A tryptophan on a helix marks the binding site of this target, an NlpC/P60 domain-containing protein from Hymenobacter. All structures and outcomes here are model predictions, untested by experiment.

Target sequence: MTELTQLYTVAEHGFGDCLRTAFACILDKQHPSEIPMFTFEEDGTPTGPDWGLKMMRWFREQGYEWDTIDLKAVRQGREMAPGTLEMLDGYWVASGLSPRFYPDGSIMHHAVVGFGRDMQIVHDPHPLRTGLRGLPETAYCLTPIQK

Starting binder, a 94-residue minibinder: KKRASIFRILPVKKLKNKERVKERVKELAEKKKKEASKGTEIEVFLDIDESDSGRLYVLIYVEVASDDLDEEEIEDEIYDIIEDVIDIVKEDLK

Backbone model:
Amino acid sequence: MTELTQLYTVAEHGFGDCLRTAFACILDKQHPSEIPMFTFEEDGTPTGPDWGLKMMRWFREQGYEWDTIDLKAVRQGREMAPGTLEMLDGYWVASGLSPRFYPDGSIMHHAVVGFGRDMQIVHDPHPLRTGLRGLPETAYCLTPIQK
Amino acid sequence: KKRASIFRILPVKKLKNKERVKERVKELAEKKKKEASKGTEIEVFLDIDESDSGRLYVLIYVEVASDDLDEEEIEDEIYDIIEDVIDIVKEDLK
Repeated sequence: MTELTQLYTVAEHGFGDCLRTAFACILDKQHPSEIPMFTFEEDGTPTGPDWGLKMMRWFREQGYEWDTIDLKAVRQGREMAPGTLEMLDGYWVASGLSPRFYPDGSIMHHAVVGFGRDMQIVHDPHPLRTGLRGLPETAYCLTPIQK
Repeated sequence: KKRASIFRILPVKKLKNKERVKERVKELAEKKKKEASKGTEIEVFLDIDESDSGRLYVLIYVEVASDDLDEEEIEDEIYDIIEDVIDIVKEDLK
């Protein structure tokens, strides 16, 4: 894991690149731009509702399967499919509520670096380093594709 | 107007009828829109993708915007919709 800082923040630019930067951290990239920004165009325009499909396909081209885990369900003790909890045995991207809000009052989600089954937050790509408001809600996990 | 969105990936082995799943999710979305207060907007997006290994992925993206709901109520509505979509998918498993 490499500790990187995102290039864009809502406060300074009107949009942020925490998600791609958190992935860049867990993949040991040297700069956030080594992961494309699928959620926004370079001018901050949202790309549309298919950003996740595009990002999943890009990760597959990079040799990774992308999965999500409902961390609220895990903390509640709900039964998970076999192999699910094992995806938390390492670094993953934690998504949850941001301590910051959009100017229009919209709820801001934030992506940070999580580690392990105890859901520890170990790095925040935002320059303020304030993490999440509350517990992480979703884990985004990358698994190497076996050949 | 407060707005939130949540993205979920659901891996599945095989579906009986992908187009029926898409249709049922569209019907669910229309039902949720009709039941919602006048100040609430709901969007549900579903994609189904197949990897080279033949594994299927159902991608779920739900957005709720509202003048009437607080932050917690918006999050609860989104999670309720996601669970209903997951139930539709599970009923179509082969």

That tryptophan, target W51, lies near L53 and M56, and the binder's three strands cover this patch. The binder's second helix reaches the target loop around I107. Each variant mutates the current lead, initially the starting binder, and mutation positions always refer to the binder.

## Variant 1

From what the model says, combining A to S at position 4, S to A at 51 and D to A at 52 likely diminishes binding. Binder S4, on strand 1, still meets target I107, and A51, on strand 2, still meets target R60. Loop position 52 has no stable contact either way. Binder Y61 loses target W51, but these small changes do not clearly explain the result.

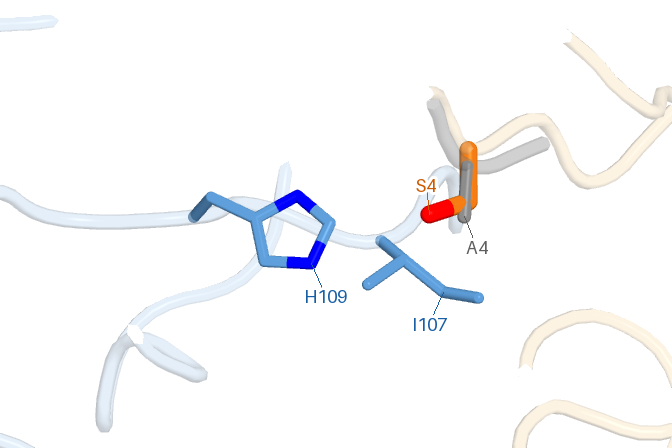
A to S at position 4 near target I107 and H109, with the old side chain gray, the new one orange and target residues blue. These views use one predicted model apiece and draw its polar contacts as dashes; the discussion ignores those that don't recur across predictions.

## Variant 2

F to M at position 7, L to V at 59 and Y to E at 61 together seem to diminish predicted affinity sharply. The model cannot place this binder reliably. In the lead, binder F7 rests against target W51, G52, W66 and T68, while strand 3 residues L59 and Y61 cover target L53, M56, P49 and W51. Removing two rings, shortening a leucine and adding a charge plausibly undermines this nonpolar core.

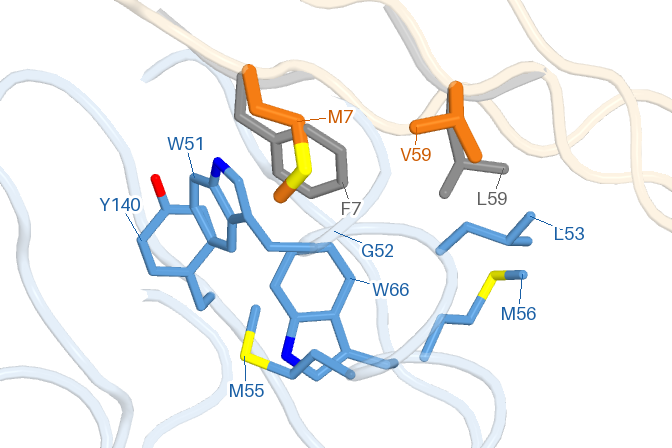
F to M at position 7 and L to V at 59, with target W51, L53, M56 and W66.

## Variant 3

The variant with S to A at position 51, Y to K at 57 and E to N at 71, set against the current lead, is a stronger predicted binder. On strand 3, binder Y57 contacted target M56 and hydrogen-bonded to E65. K57 keeps the M56 contact, forms salt bridges with target E65 and D67, and hydrogen-bonds to the W66 backbone. A long, cationic side chain appears to suit this acidic strand.

On helix 2, binder N71 trades a salt bridge with target R133 for a hydrogen bond to the G105 backbone. Binder A51 only grazes target R60, while D52 gains contacts with the target's E65 and I145. No mutation is isolated, and all three carry forward in the new lead.

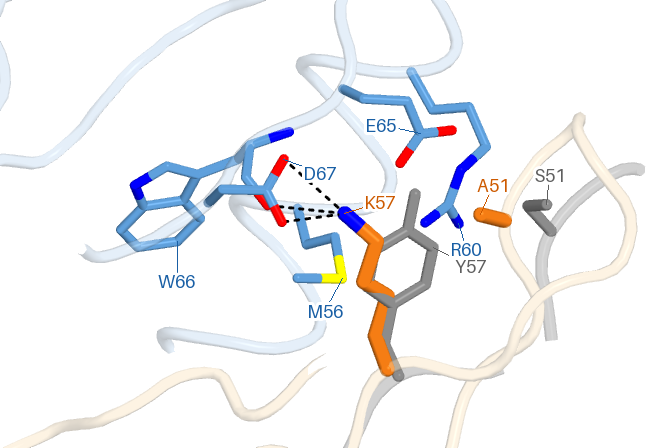
Y to K at position 57 and S to A at 51, with target M56, R60, E65 and D67.

## Variant 4

With the current lead as the baseline, F to S at position 7, L to F at 59 and Y to K at 79 greatly lower predicted affinity. Binder S7 merely brushes target W51, where the ring also reached G52 and W66. Binder F59 loses target M56, and K79, on helix 2, loses the tyrosine's hydrogen bond to target E137. Serine is probably too small and polar to fill the space between the target tryptophans.

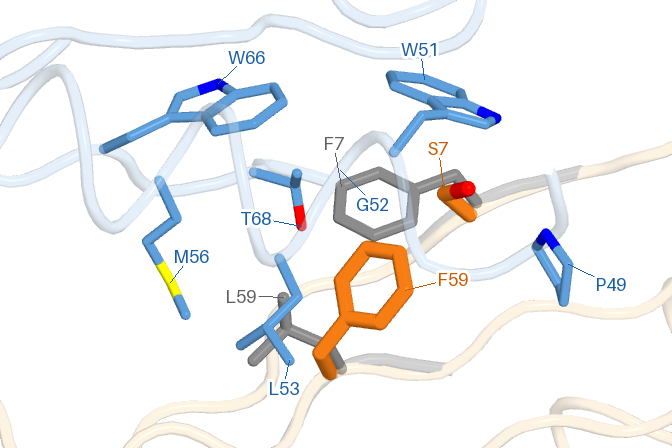
L to F at position 59 and F to S at 7, with target W51, L53, M56 and W66.

## Variant 5

According to the model, F to Y at position 45, K to F at 57 and N to E at 71 likely diminish binding. Binder Y45, on strand 2, keeps its contact with target P49. Binder F57 lies against target M56 and E65 but cannot form the lysine's salt bridges or hydrogen bond. Binder E71 recovers the bridge to target R133 and loses the bond to G105. The regained bridge apparently does not offset the losses.

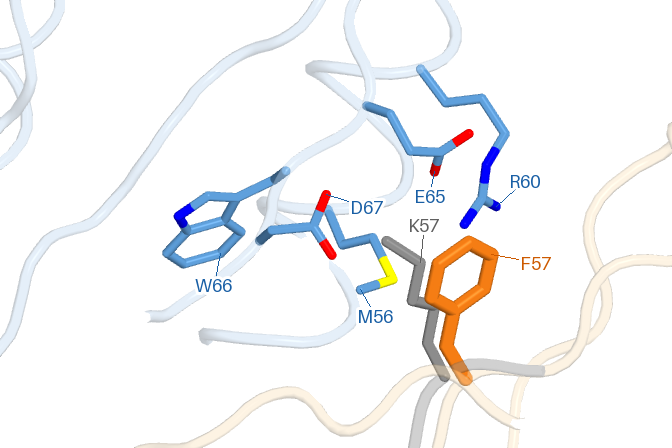
K to F at position 57, with target M56, E65, W66 and D67.

## Variant 6

S to N at position 5, F to V at 45 and D to K at 52 seem to diminish modelled affinity substantially. Binder position 5 remains marginal to target H109, and V45 still meets target P49. Binder K52 loses the backbone hydrogen bond to target E65 and the contact with I145, although its charge might be expected to suit E65. Binder I9 and K57 also lose target M56, suggesting a looser fit across the sheet.

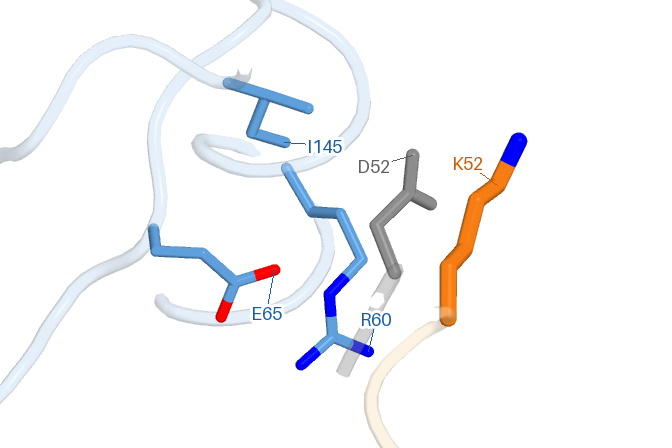
D to K at position 52, with target R60, E65 and I145.

## Variant 7

The variant carrying I to Q at position 6, D to E at 49 and K to F at 57 is predicted to be a weaker binder than the current lead. Binder position 6 stays at the fringe, near target H109. On strand 2, binder E49 preserves the salt bridges with target R57 and R60 and reaches M56. Binder F57 again forfeits the lysine's polar contacts, a plausible cost even though binder R55 now pairs with target D67.

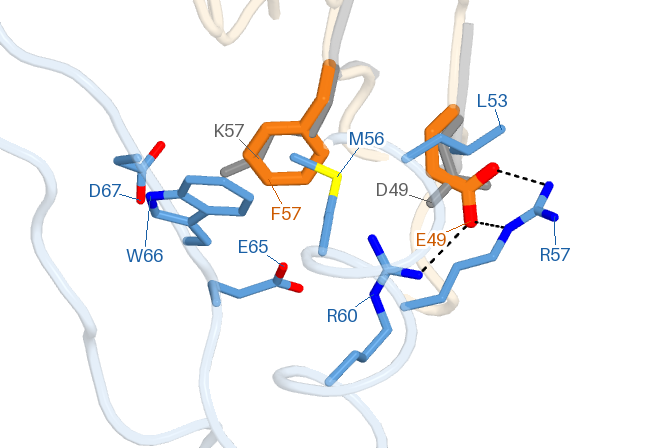
D to E at position 49 and K to F at 57, with target R57, R60, E65 and D67.

## Variant 8

Relative to the current lead, D to E at position 49, K to F at 57 and N to E at 71 lower predicted affinity. Binder E49 holds both target arginines and E71 pairs with target R133, but F57 makes no salt bridges. As in variants 5 and 7, binder D52 loses target E65 and I145. Phenylalanine at 57 is common to all three, which implicates it without isolating it.

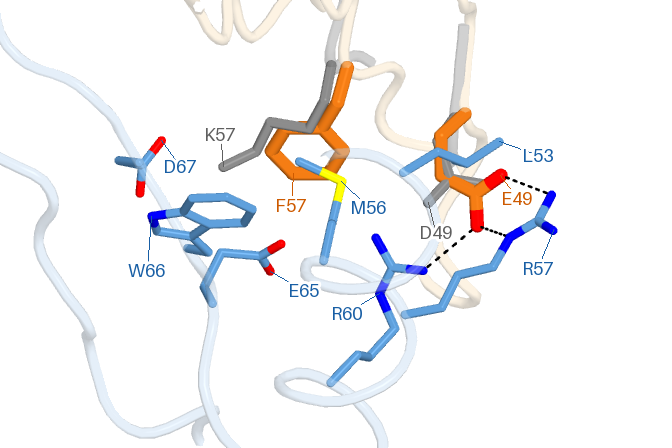
D to E at position 49 and K to F at 57, with target M56, R57, R60, E65 and D67.

## Variant 9

From what the model says, F to M at position 45, D to V at 47 and E to K at 75 likely diminish binding greatly. Binder M45 and V47 retain target P49 and L53, respectively. On helix 2, binder E75 touched target I107 and hydrogen-bonded to H109, but sat near the like-charged E137. K75 turns that repulsion into a salt bridge and loses the other two contacts. The binder shifts, and D52 loses its target contacts, so the new charge pair may come at the expense of the wider fit.

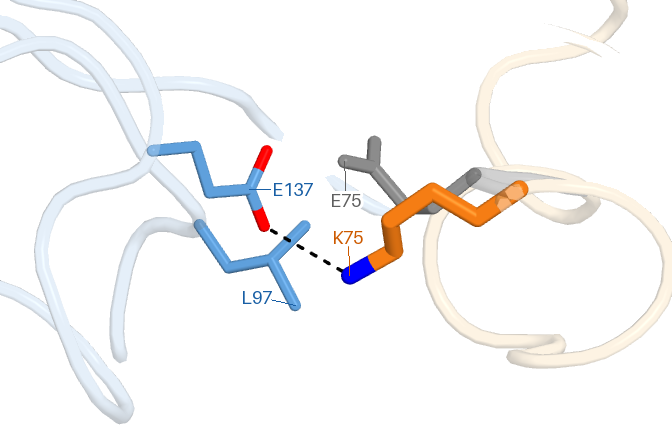
E to K at position 75, with target L97 and E137 and the old binder overlaid on the new pose.

## Variant 10

F to Q at position 45, K to H at 57 and Y to T at 61 seem to diminish computed affinity. Binder Q45 keeps target P49 and adds a hydrogen bond to its backbone. Binder H57, shorter than lysine and mostly neutral, retains target M56 but offers only a hydrogen bond to D67 in place of the salt bridges. Binder T61 loses the tyrosine's contacts with target P49 and W51. Either loss could outweigh the gain.

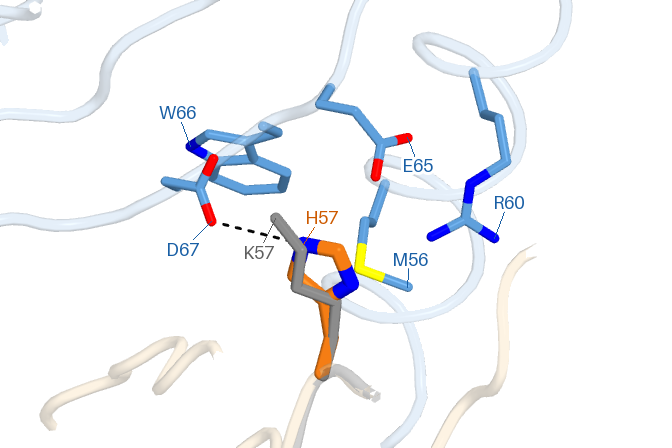
K to H at position 57, with target M56, E65, W66 and D67.

## Variant 11

The variant with R to I at position 3, D to S at 49 and E to P at 75, set against the current lead, is a weaker predicted binder. Binder I3 moves its backbone hydrogen bond from target S106 to I107. Binder S49, short and neutral, loses target L53 and the salt bridges with R57 and R60. Binder P75 makes no lasting contact, and proline may also strain helix 2.

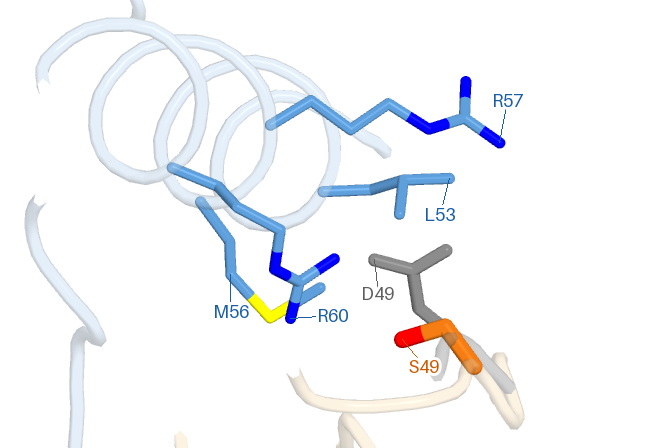
D to S at position 49, with target L53, M56, R57 and R60.

## Variant 12

With the current lead as the baseline, F to Y at position 7, I to A at 9 and P to F at 11 markedly lower predicted affinity. All three lie on strand 1. Binder Y7 hydrogen-bonds to the target P49 backbone but loses W66. Binder A9 keeps target W66 and backbone bonding to T68, but loses the isoleucine's packing against M56, D67 and T68. Binder F11 gains contact with target E65 and D67, which apparently cannot make up for a thinner core.

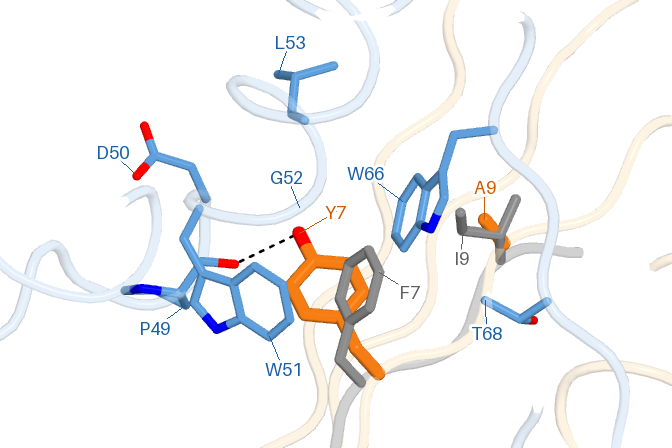
F to Y at position 7 and I to A at 9, with target P49, W51, W66 and T68.

## Variant 13

According to the model, D to E at position 47, D to N at 49 and L to F at 59 likely diminish binding severely. Binder E47 still meets target L53. Binder N49 resembles aspartate in shape but lacks its charge, and both bridges to target R57 and R60 disappear. Binder F59 loses target M56, as in variant 4, suggesting that a rigid ring fits here less well than leucine.

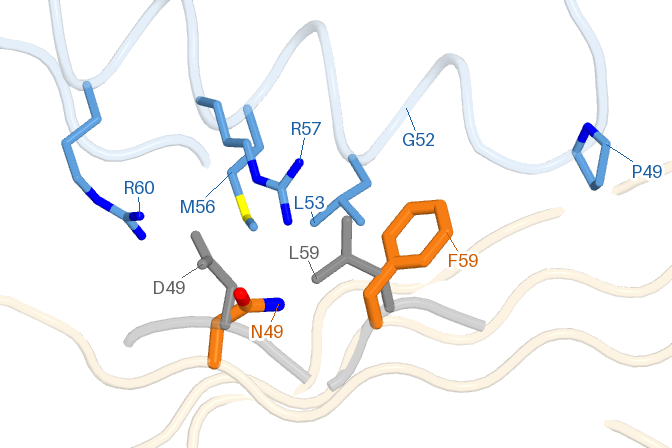
D to N at position 49 and L to F at 59, with target L53, M56, R57 and R60.

## Variant 14

Lysines on strand 2, from F to K at position 45, D to K at 49 and E to K at 50, seem to diminish predicted affinity steeply. Binder K45 gains a salt bridge with target D50, and K50 keeps its backbone bond to target R60. Binder K49, however, loses both salt bridges and puts a positive charge beside target R57. Repulsion there probably contributes.

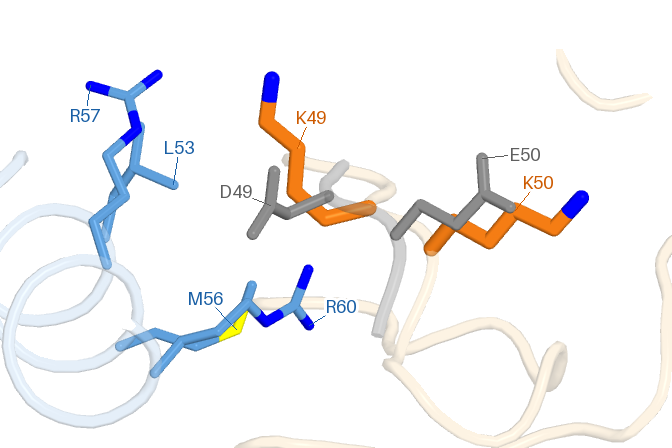
D to K at position 49 and E to K at 50, with target L53, M56, R57 and R60.

## Variant 15

The variant with A to S at position 4, D to A at 47 and D to A at 52 is predicted to be a stronger binder than the current lead, and all three mutations are kept. Binder S4 lightly touches target H109. Binder A47 meets target L53 without bringing a charge against it. Binder A52 retains target I145 and the backbone bond to E65, while shedding the like charge beside E65. Binder N71 adds a hydrogen bond to the target I107 backbone.

Removing poorly placed acids may explain the gain. The mutations at 4 and 52 also appear in the weaker variant 1, where position 52 has no stable contact, so any benefit may depend on the surrounding sequence.

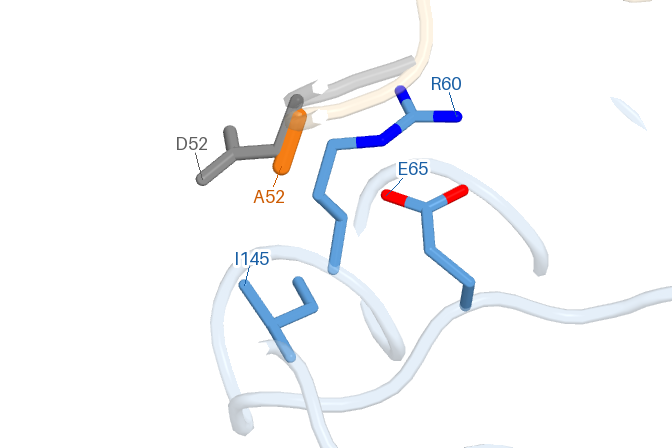
D to A at position 52, with target R60, E65 and I145.

## What the target wants

Variant 15 is the best design overall, with a confidently modelled interface and stronger predicted binding than the start. It combines the mutations of variants 3 and 15.

Final sequence: KKRSSIFRILPVKKLKNKERVKERVKELAEKKKKEASKGTEIEVFLAIDEAASGRLKVLIYVEVASDDLDNEEIEDEIYDIIEDVIDIVKEDLK

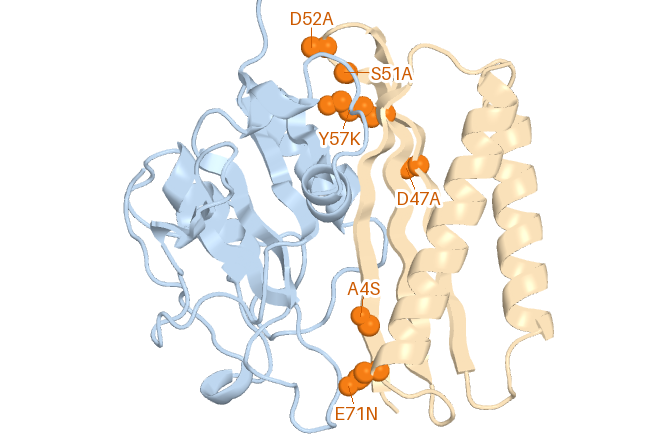
The final complex, with the target pale blue, the binder pale orange and side chains that differ from the start as orange spheres.

Because mutations always come in groups, preferences at single positions are inferences. The predictions favor a nonpolar core of binder F7, I9, L59 and Y61 over target W51, L53, M56 and W66, with binder F45 against target P49. They favor complementary charges on either side: an aspartate at binder 49 for target R57 and R60, and a lysine at 57 for target E65 and D67. At the edges, they favor alanine at binder 47 and 52, and asparagine at 71 to bond with the backbone of the target's G105 to I107 loop.

The predictions disfavor shrinking the core side chains, placing a ring at binder 57 or 59, and neutralizing or reversing the charge at 49. Variants with lysine at 52 or 75 also fare poorly, so an extra charge opposite a target acid is not enough if the surrounding fit is lost.